Student: The target is a DUF7878 domain-containing protein from Enterobacteriaceae.

Its sequence is: MERIPGKCEMIIHYKNLSLGALSEGPQLLAEVEGELIISIRGESIFSEKGILLLEFAKEVSSWLSSDNDVFLYESMDFEDSPIIFFQKQPNGLWLIGSAWDRKTYPDIMSDVLKEACKSFINELVDDLKSYGLDCKCYLQSL

The starting minibinder is: MRRRRRRRSERFRVFLQILRALVREARRAGDEEGLRAVSEIFLRLYEEMKEEARAERRRRRRR

Computed backbone of the complex, before any changes:
Amino acid sequence: MERIPGKCEMIIHYKNLSLGALSEGPQLLAEVEGELIISIRGESIFSEKGILLLEFAKEVSSWLSSDNDVFLYESMDFEDSPIIFFQKQPNGLWLIGSAWDRKTYPDIMSDVLKEACKSFINELVDDLKSYGLDCKCYLQSL
Amino acid sequence: MRRRRRRRSERFRVFLQILRALVREARRAGDEEGLRAVSEIFLRLYEEMKEEARAERRRRRRR
């Protein structure tokens, strides 16, 4: 496969990381927020401010460990559900969507989705570590 | 079409802020037992909110 600099097929990333009045323990799930962005082939398909990034990472890591055919992200900050979902289709490809948008994005390869998730989690862990925060105890082993 | 985002009630969010303050105080004072107790309460609240989100989603699907 030819390498093309600067782009991956799917990217889950964030910006404007905001740390509240931080404390050790599970309360950290409510203190770490930012703008969560999901891009597929360079197109932003989800972009929302005020997402609890560590909460999302915790839920994604749990799903990655479980290997379930359905991921539903539900947040303590919002009544809407699911804020993000991944659903494996009968053909083995994944459908991605959100309660905040009627449009869905089918035909995502499993390894592409899982690698985007792992990359996001690793970036967040590293960022929080640079602030002196160890969040690995809330995440499943990757 | 994008849909309007619905945040949880102000009363709930204030309660979470109070729990966060209690954890900070327990940690500052070295009160390990208090830290565990408040942290357990936070986790129960978190799980109850997650279950309510699932219940709301089920109600929307049935309608």

All the structures and binding effects we discuss are computed predictions, not measurements.

Would a candidate with R8→Y in the binder's N-terminal loop, R27→F in helix 1 and K50→W in helix 2 improve on the starting design?

Tutor: No, it is a predicted setback. Three positive side chains become aromatic, but neither design has a reliable placement on the target, so contacts cannot explain it. The start remains our baseline.

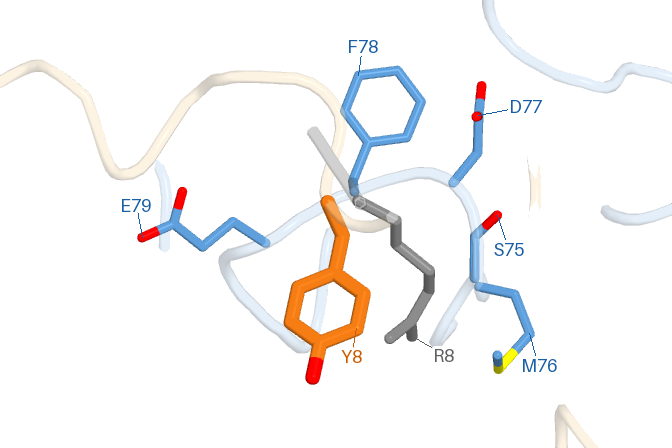
R8→Y near target M76, D77 and F78, with the old side chain gray, the new one orange and target residues blue. In every panel, a dashed line is a polar contact in that particular model; the discussion ignores those that don't recur across predictions.

Student: How would V23→T in helix 1, with F42→Q and R60→E in helix 2, change engagement with the target?

Tutor: It weakens predicted engagement. Two hydrophobic side chains turn polar and a charge reverses, but with the pose still unresolved I cannot single out a cause.

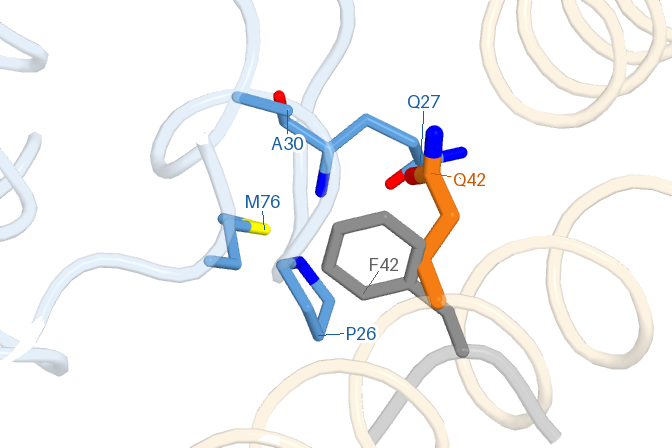
F42→Q with target P26, Q27, A30 and M76.

Student: Is V23→R, with V38→I in helix 2, an improvement?

Tutor: No, it is predicted to be on par. Adding a positive charge and a slightly larger hydrophobic side chain leaves the placement uncertain, and the baseline stays.

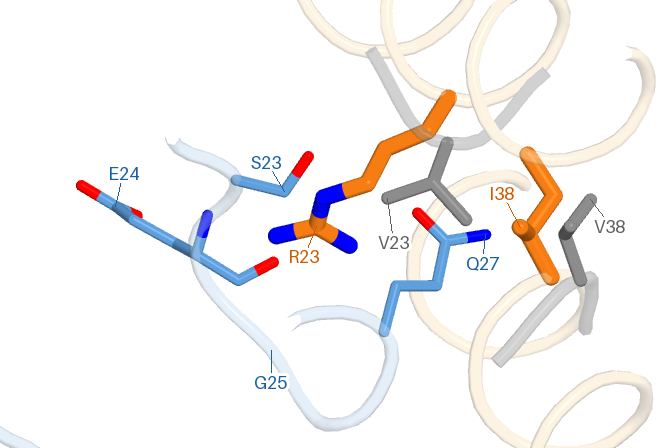
V23→R and V38→I with target S23, E24, G25 and Q27.

Student: Would we gain by adopting R27→L with Y46→K in helix 2?

Tutor: No, the prediction is a setback. Helix 1 gives up a charge and helix 2 trades a ring for one, with no dependable contacts to interpret.

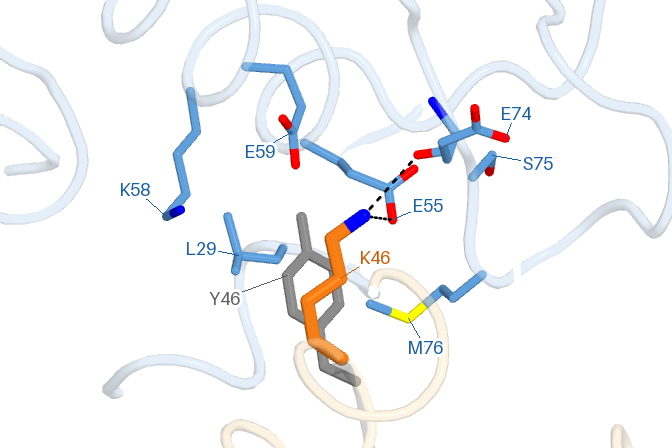
Y46→K with target L29, E55, E59 and M76.

Student: What do L35→V, V38→Q and R60→K, all in helix 2, do to engagement?

Tutor: They leave it about unchanged in the prediction, and we keep the baseline. A tie between designs without a settled pose says little about these positions.

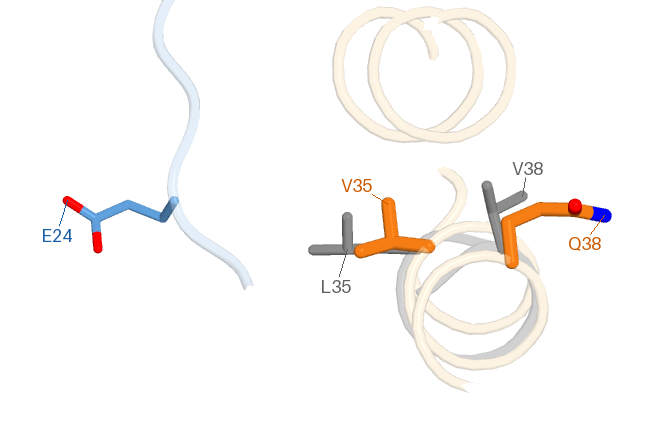
V38→Q and L35→V with target E24.

Student: Is R27→W with F42→M better than the baseline?

Tutor: No, it is a predicted step backward, again without a trustworthy pose. Every candidate putting a hydrophobic residue at binder position 27 has fared worse, though always alongside other substitutions.

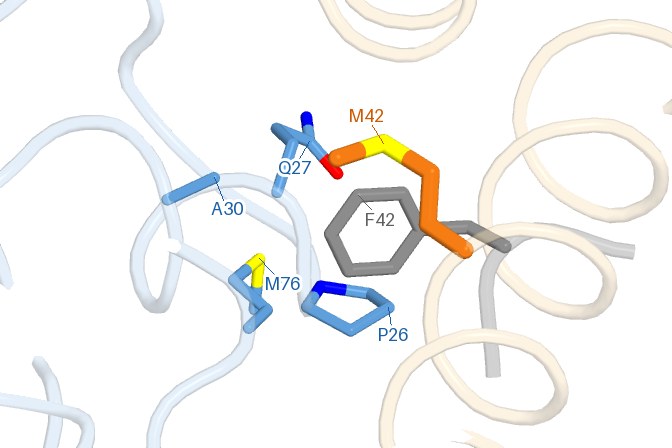
F42→M with target P26, Q27, A30 and M76.

Student: Would R6→Y in the loop and S39→D in helix 2 give us a better binder?

Tutor: Yes, a predicted improvement, and this becomes the baseline. A defined pose appears. Binder Y6 lies against target E48, F78 and W100, while binder D39 rests on target P26 and hydrogen bonds to Q27. A ring plausibly suits that aromatic patch, and a carboxylate can accept a bond from glutamine's amide. Either substitution, or both, could be responsible.

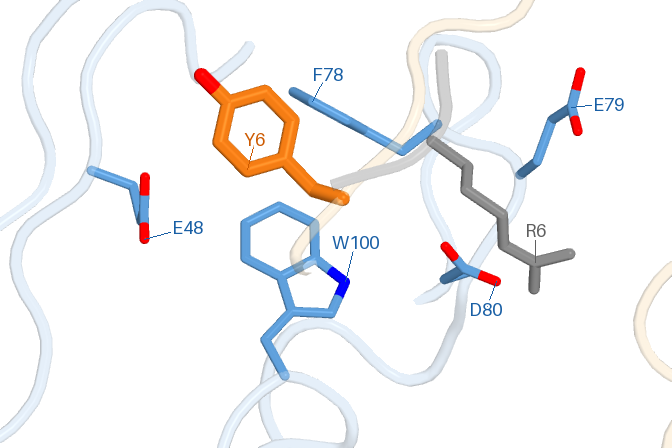
R6→Y with target E48, F78 and W100.

Student: How does engagement respond to R4→H in the loop, V23→R, and R61→A near the end of helix 2?

Tutor: It is predicted to strengthen, so all three carry forward. Binder V23 touched target L22; R23 instead forms a salt bridge with target E24. Binder H4 grazes target D80, where R4 had no lasting contact, and position 61 stays out of the interface.

The pose also shifts. Binder Y6 leaves its aromatic patch for a backbone hydrogen bond with target E79, binder R5 meets target W100, and binder R7 pairs with target E33. V23→R brought no gain in the earlier, unplaced candidate, so any benefit probably depends on its context.

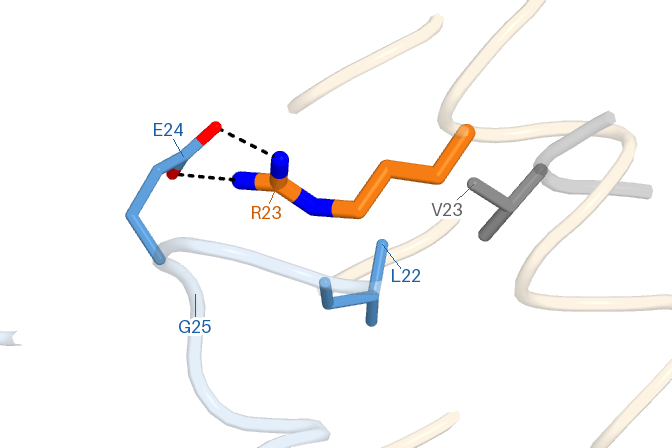
V23→R with target L22, E24 and G25.

Student: Does R8→I, with F12→W and R23→H in helix 1, improve on that?

Tutor: No, it is a large predicted step backward, and the pose is no longer reliable. In the baseline, binder R8 lies along target M76, D77 and F78, hydrogen bonding to their backbone. Binder F12 touches target M76, and R23 pairs with target E24. Isoleucine's side chain cannot hydrogen bond, tryptophan is bulkier, and histidine is shorter and mostly neutral, so each could contribute.

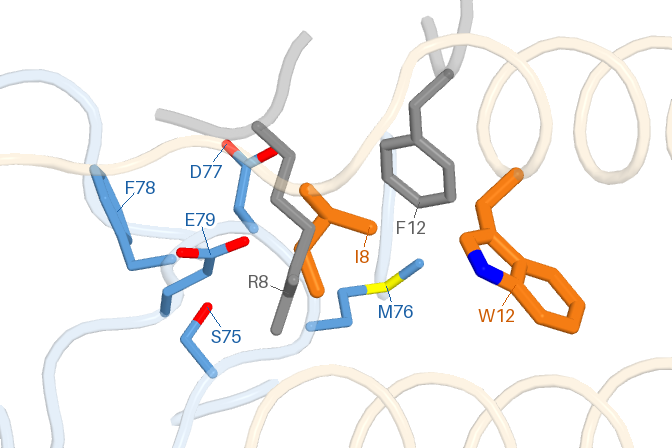
R8→I and F12→W with target M76, D77 and F78.

Student: Would M1→L at the loop's tip and R57→G in helix 2 be a worthwhile swap?

Tutor: Yes, predicted binding improves, giving a new baseline. Binder M1 had no persistent contact, whereas L1 sits against target R102 and K103 and makes a backbone hydrogen bond with R102. Binder R2 gains a salt bridge to target E48, and R3 a backbone bond to target W100, though it nears the like-charged target R102.

Binder G57 only brushes target S81, giving up arginine's salt bridge to target E74 and contact with P82. Binder R8 also loses some contact with target M76. A better-anchored loop may outweigh these costs.

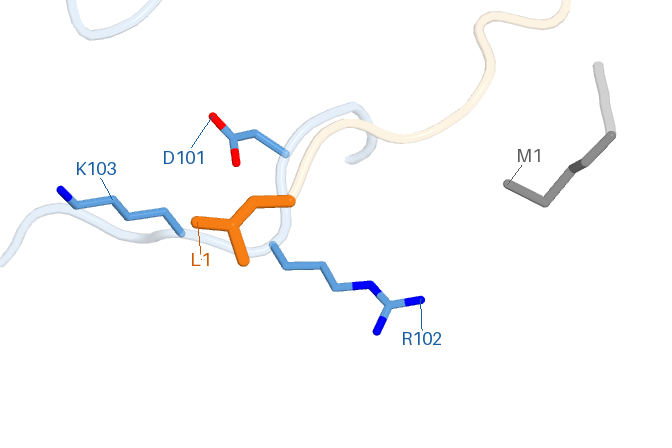
M1→L with target D101, R102 and K103, the old binder overlaid on the new pose.

Student: What happens to engagement with R2→M and R7→N, both in the loop?

Tutor: It weakens sharply in the prediction. Binder M2 loses the salt bridge to target E48. Binder R7 paired with target E33 and D77 and touched F78, while N7 just lies against target E79. Binder L1 also comes off target R102 and K103. Neutral side chains probably hold this acidic surface less well.

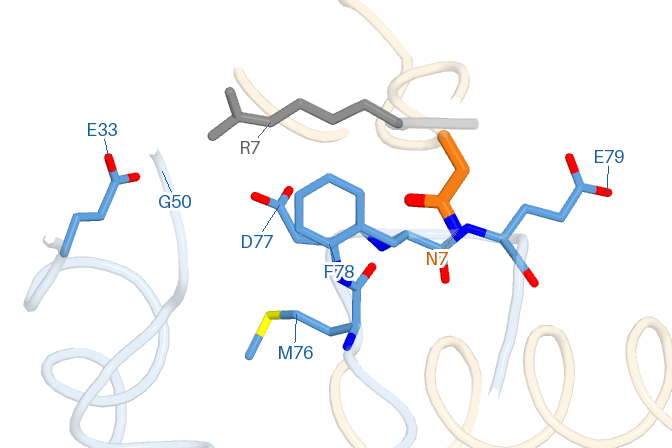
R7→N with target E33, D77, F78 and E79.

Student: Is R13→K in helix 1 with L43→M in helix 2 an improvement?

Tutor: No, predicted binding falls a long way. Binder K13 fails to keep arginine's salt bridge to target D77, while M43 touches target P26 just as leucine did. Binder L1 again loses its hold. Lysine's shorter reach might matter, but so might the altered shape at position 43.

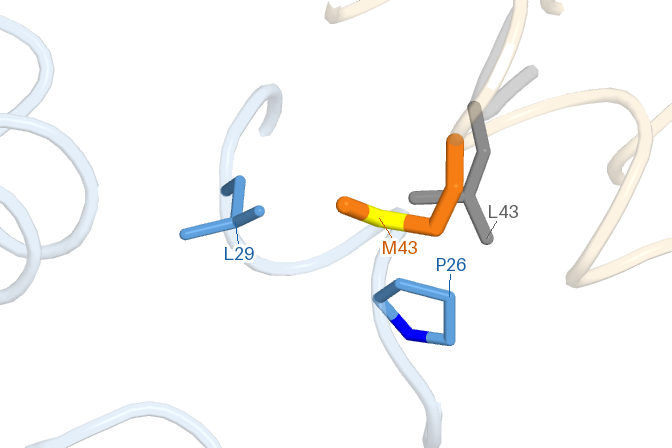
L43→M with target P26 and L29.

Student: Would we do better with R20→K in helix 1 and M49→E in helix 2?

Tutor: Yes, the predictions favor it, and it becomes the baseline. Binder K20 keeps the salt bridge to target E31 but drops arginine's contacts with target L22 and Q27. Binder E49 touches target M76, as methionine did.

Those local changes don't explain the gain, but the pose shifts too. Binder L1 now lies against target W100, D101 and R102, giving up K103 and its backbone bond, and binder R3 replaces R2 as the partner of target E48.

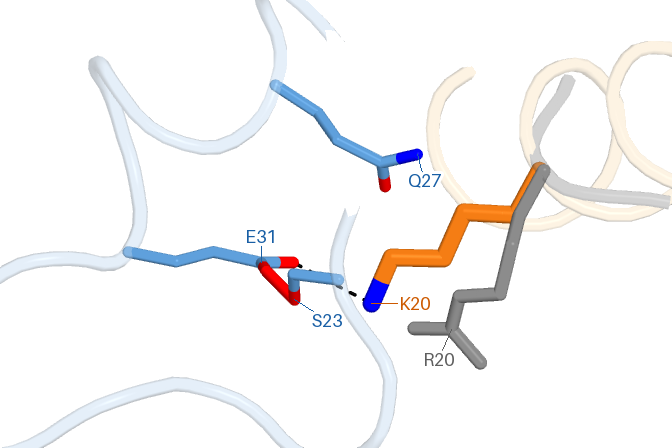
R20→K with target S23, Q27 and E31, the old binder overlaid on the new pose.

Student: How would Y46→P and E56→R, both in helix 2, affect engagement?

Tutor: Predicted engagement weakens greatly, and no convincing pose remains. Binder Y46 had nestled against target L29, E55 and M76, with a hydrogen bond to E55. Proline removes that ring and tends to disrupt helices, making it the likelier cause. Binder E56 sat beside the like-charged target E79, so arginine looks reasonable there, but its own effect is hidden.

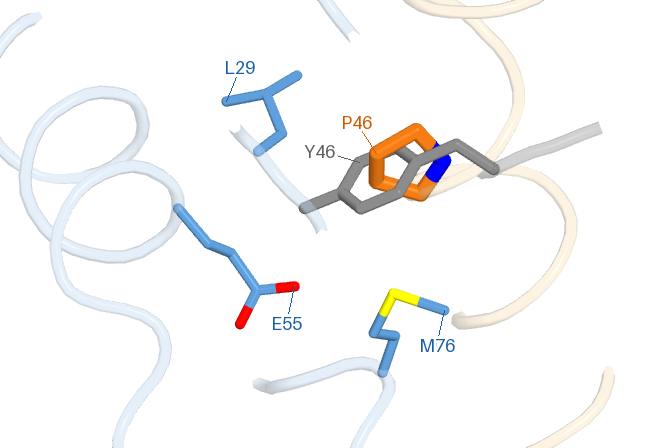
Y46→P with target L29, E55 and M76, the variant overlaid on the earlier design's pose.

Student: Is a candidate with R5→V, F42→V and R54→V an improvement?

Tutor: No, it is computed to be on par, so the baseline stands. In the loop, binder V5 still touches target F78 but loses the salt bridge to D77. In helix 2, V42 keeps phenylalanine's contacts with target P26 and Q27, and V54 stays against target E74 without arginine's bonds to the S75 and F78 backbone. New hydrogen bonds, from binder R3 to the target K49 backbone and binder K50 to the target E74 backbone, may compensate.

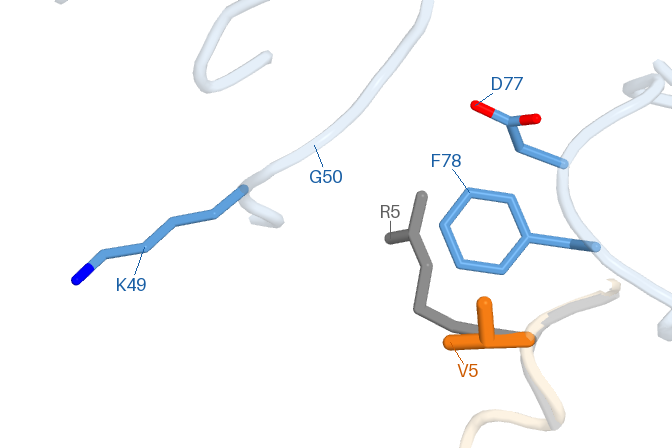
R5→V with target K49, G50, D77 and F78.

Student: Would switching to R27→K with Y46→A help?

Tutor: No, that is a major predicted setback. Binder K27 preserves the salt bridge to target E24, but A46 reaches only target M76, losing L29 and E55. Binder F42 picks up target A30 and M76, yet the loop loses contacts with target W100, D101 and E48. Alanine suits helices, so the missing tyrosine side chain seems the best explanation, though it is never changed alone.

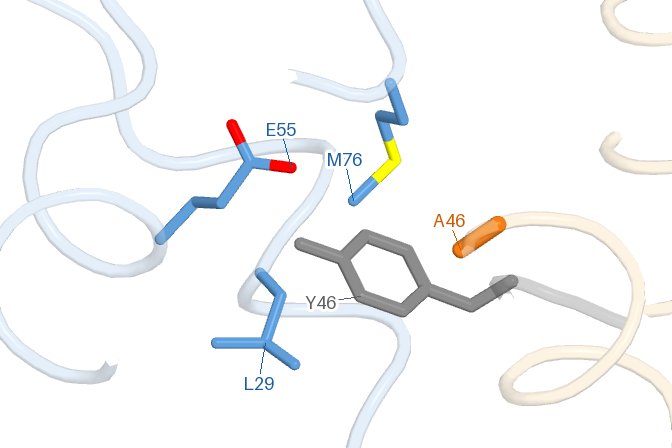
Y46→A with target L29, E55 and M76.

Student: How do K20→Q and E56→S change engagement?

Tutor: They leave predicted engagement about the same, and neither is kept. Binder Q20 replaces the salt bridge with hydrogen bonds to target S23 and E31. Binder S56 replaces a like-charge pairing with a hydrogen bond to target E79. Either both are mild changes or their effects cancel.

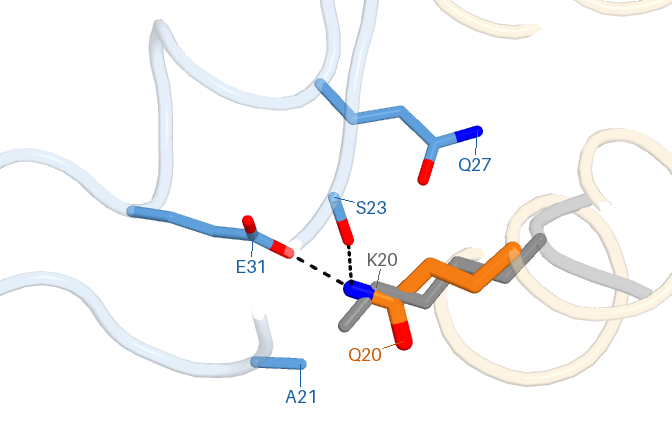
K20→Q with target S23, Q27 and E31.

Student: Does L1→M with E56→A beat the baseline?

Tutor: No, they are predicted to be level, so the baseline stays. Binder M1 retains target W100 and R102 but loses D101, and A56 touches target E79 without the repulsion. Again, removing that negative charge brings no evident gain.

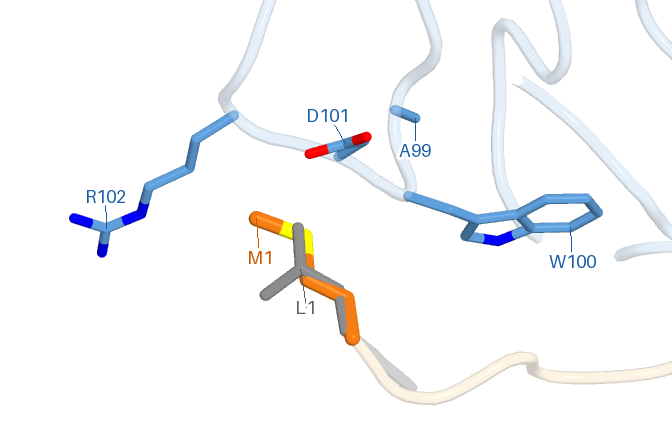
L1→M with target W100, D101 and R102.

Student: Would L1→S with R60→K be a better choice?

Tutor: No, it is a large predicted setback. Binder S1 loses leucine's contacts with target W100, D101 and R102. Binder K60 merely skims target D80, where arginine formed a salt bridge with E79. Binder R3 also lets go of target E48, and H4 of target E79, despite new contacts from binder R7 and F42. Serine may be too small and polar to anchor the tip, but the lysine could share the blame.

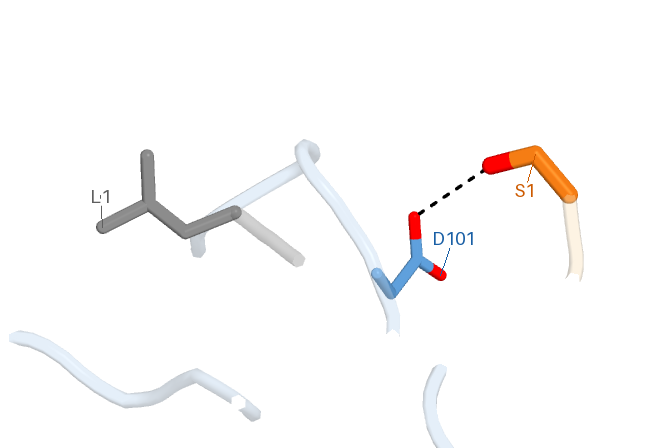
L1→S with target D101, the old binder overlaid on the new pose.

Student: Which design is best overall, and what does this target want?

Tutor: The best carries M1→L, R4→H, R6→Y, R20→K, V23→R, S39→D, M49→E, R57→G and R61→A. It is predicted to bind far better than the start, with a confidently modelled interface.

Its sequence is: LRRHRYRRSERFRVFLQILKALRREARRAGDEEGLRAVDEIFLRLYEEEKEEARAEGRRRARR

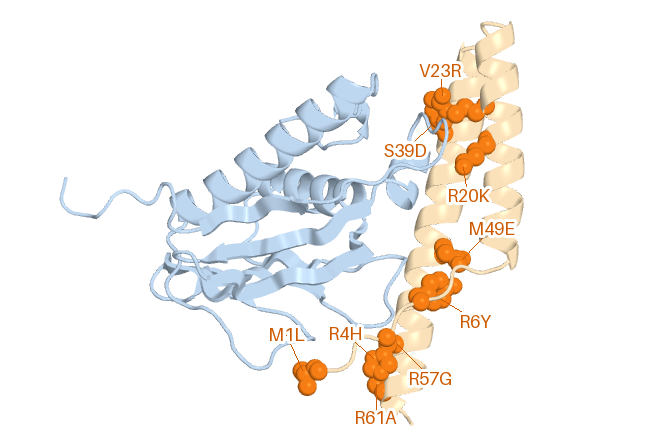
The final complex, with the target pale blue, the binder pale orange and side chains that differ from the start as orange spheres.

Tutor: The predictions favor a binder loop running along target D77 to D80, with backbone hydrogen bonds from binder H4 and Y6 and a sizeable hydrophobic residue at position 1 against target W100. They favor positive side chains facing the acidic surface: binder R3 at target E48, R5 and R8 at D77, R23 and R27 at E24, K50 at E59, and R60 at E79.

On the helices, they favor tyrosine at binder position 46, combining nonpolar contact with a hydrogen bond to target E55. Binder F12 helps cover target M76, while D39, F42 and L43 surround target P26. Binder positions 5, 20, 42, 54 and 56 appear more forgiving.

Since substitutions always come in groups, the warnings are inferences. The predictions argue against proline or alanine at binder position 46, serine at position 1, and stripping charge from positions 2, 7, 8 and 23. Nor do they favor assuming that lysine can replace arginine: it keeps the salt bridge at positions 20 and 27 but loses it at 13 and 60.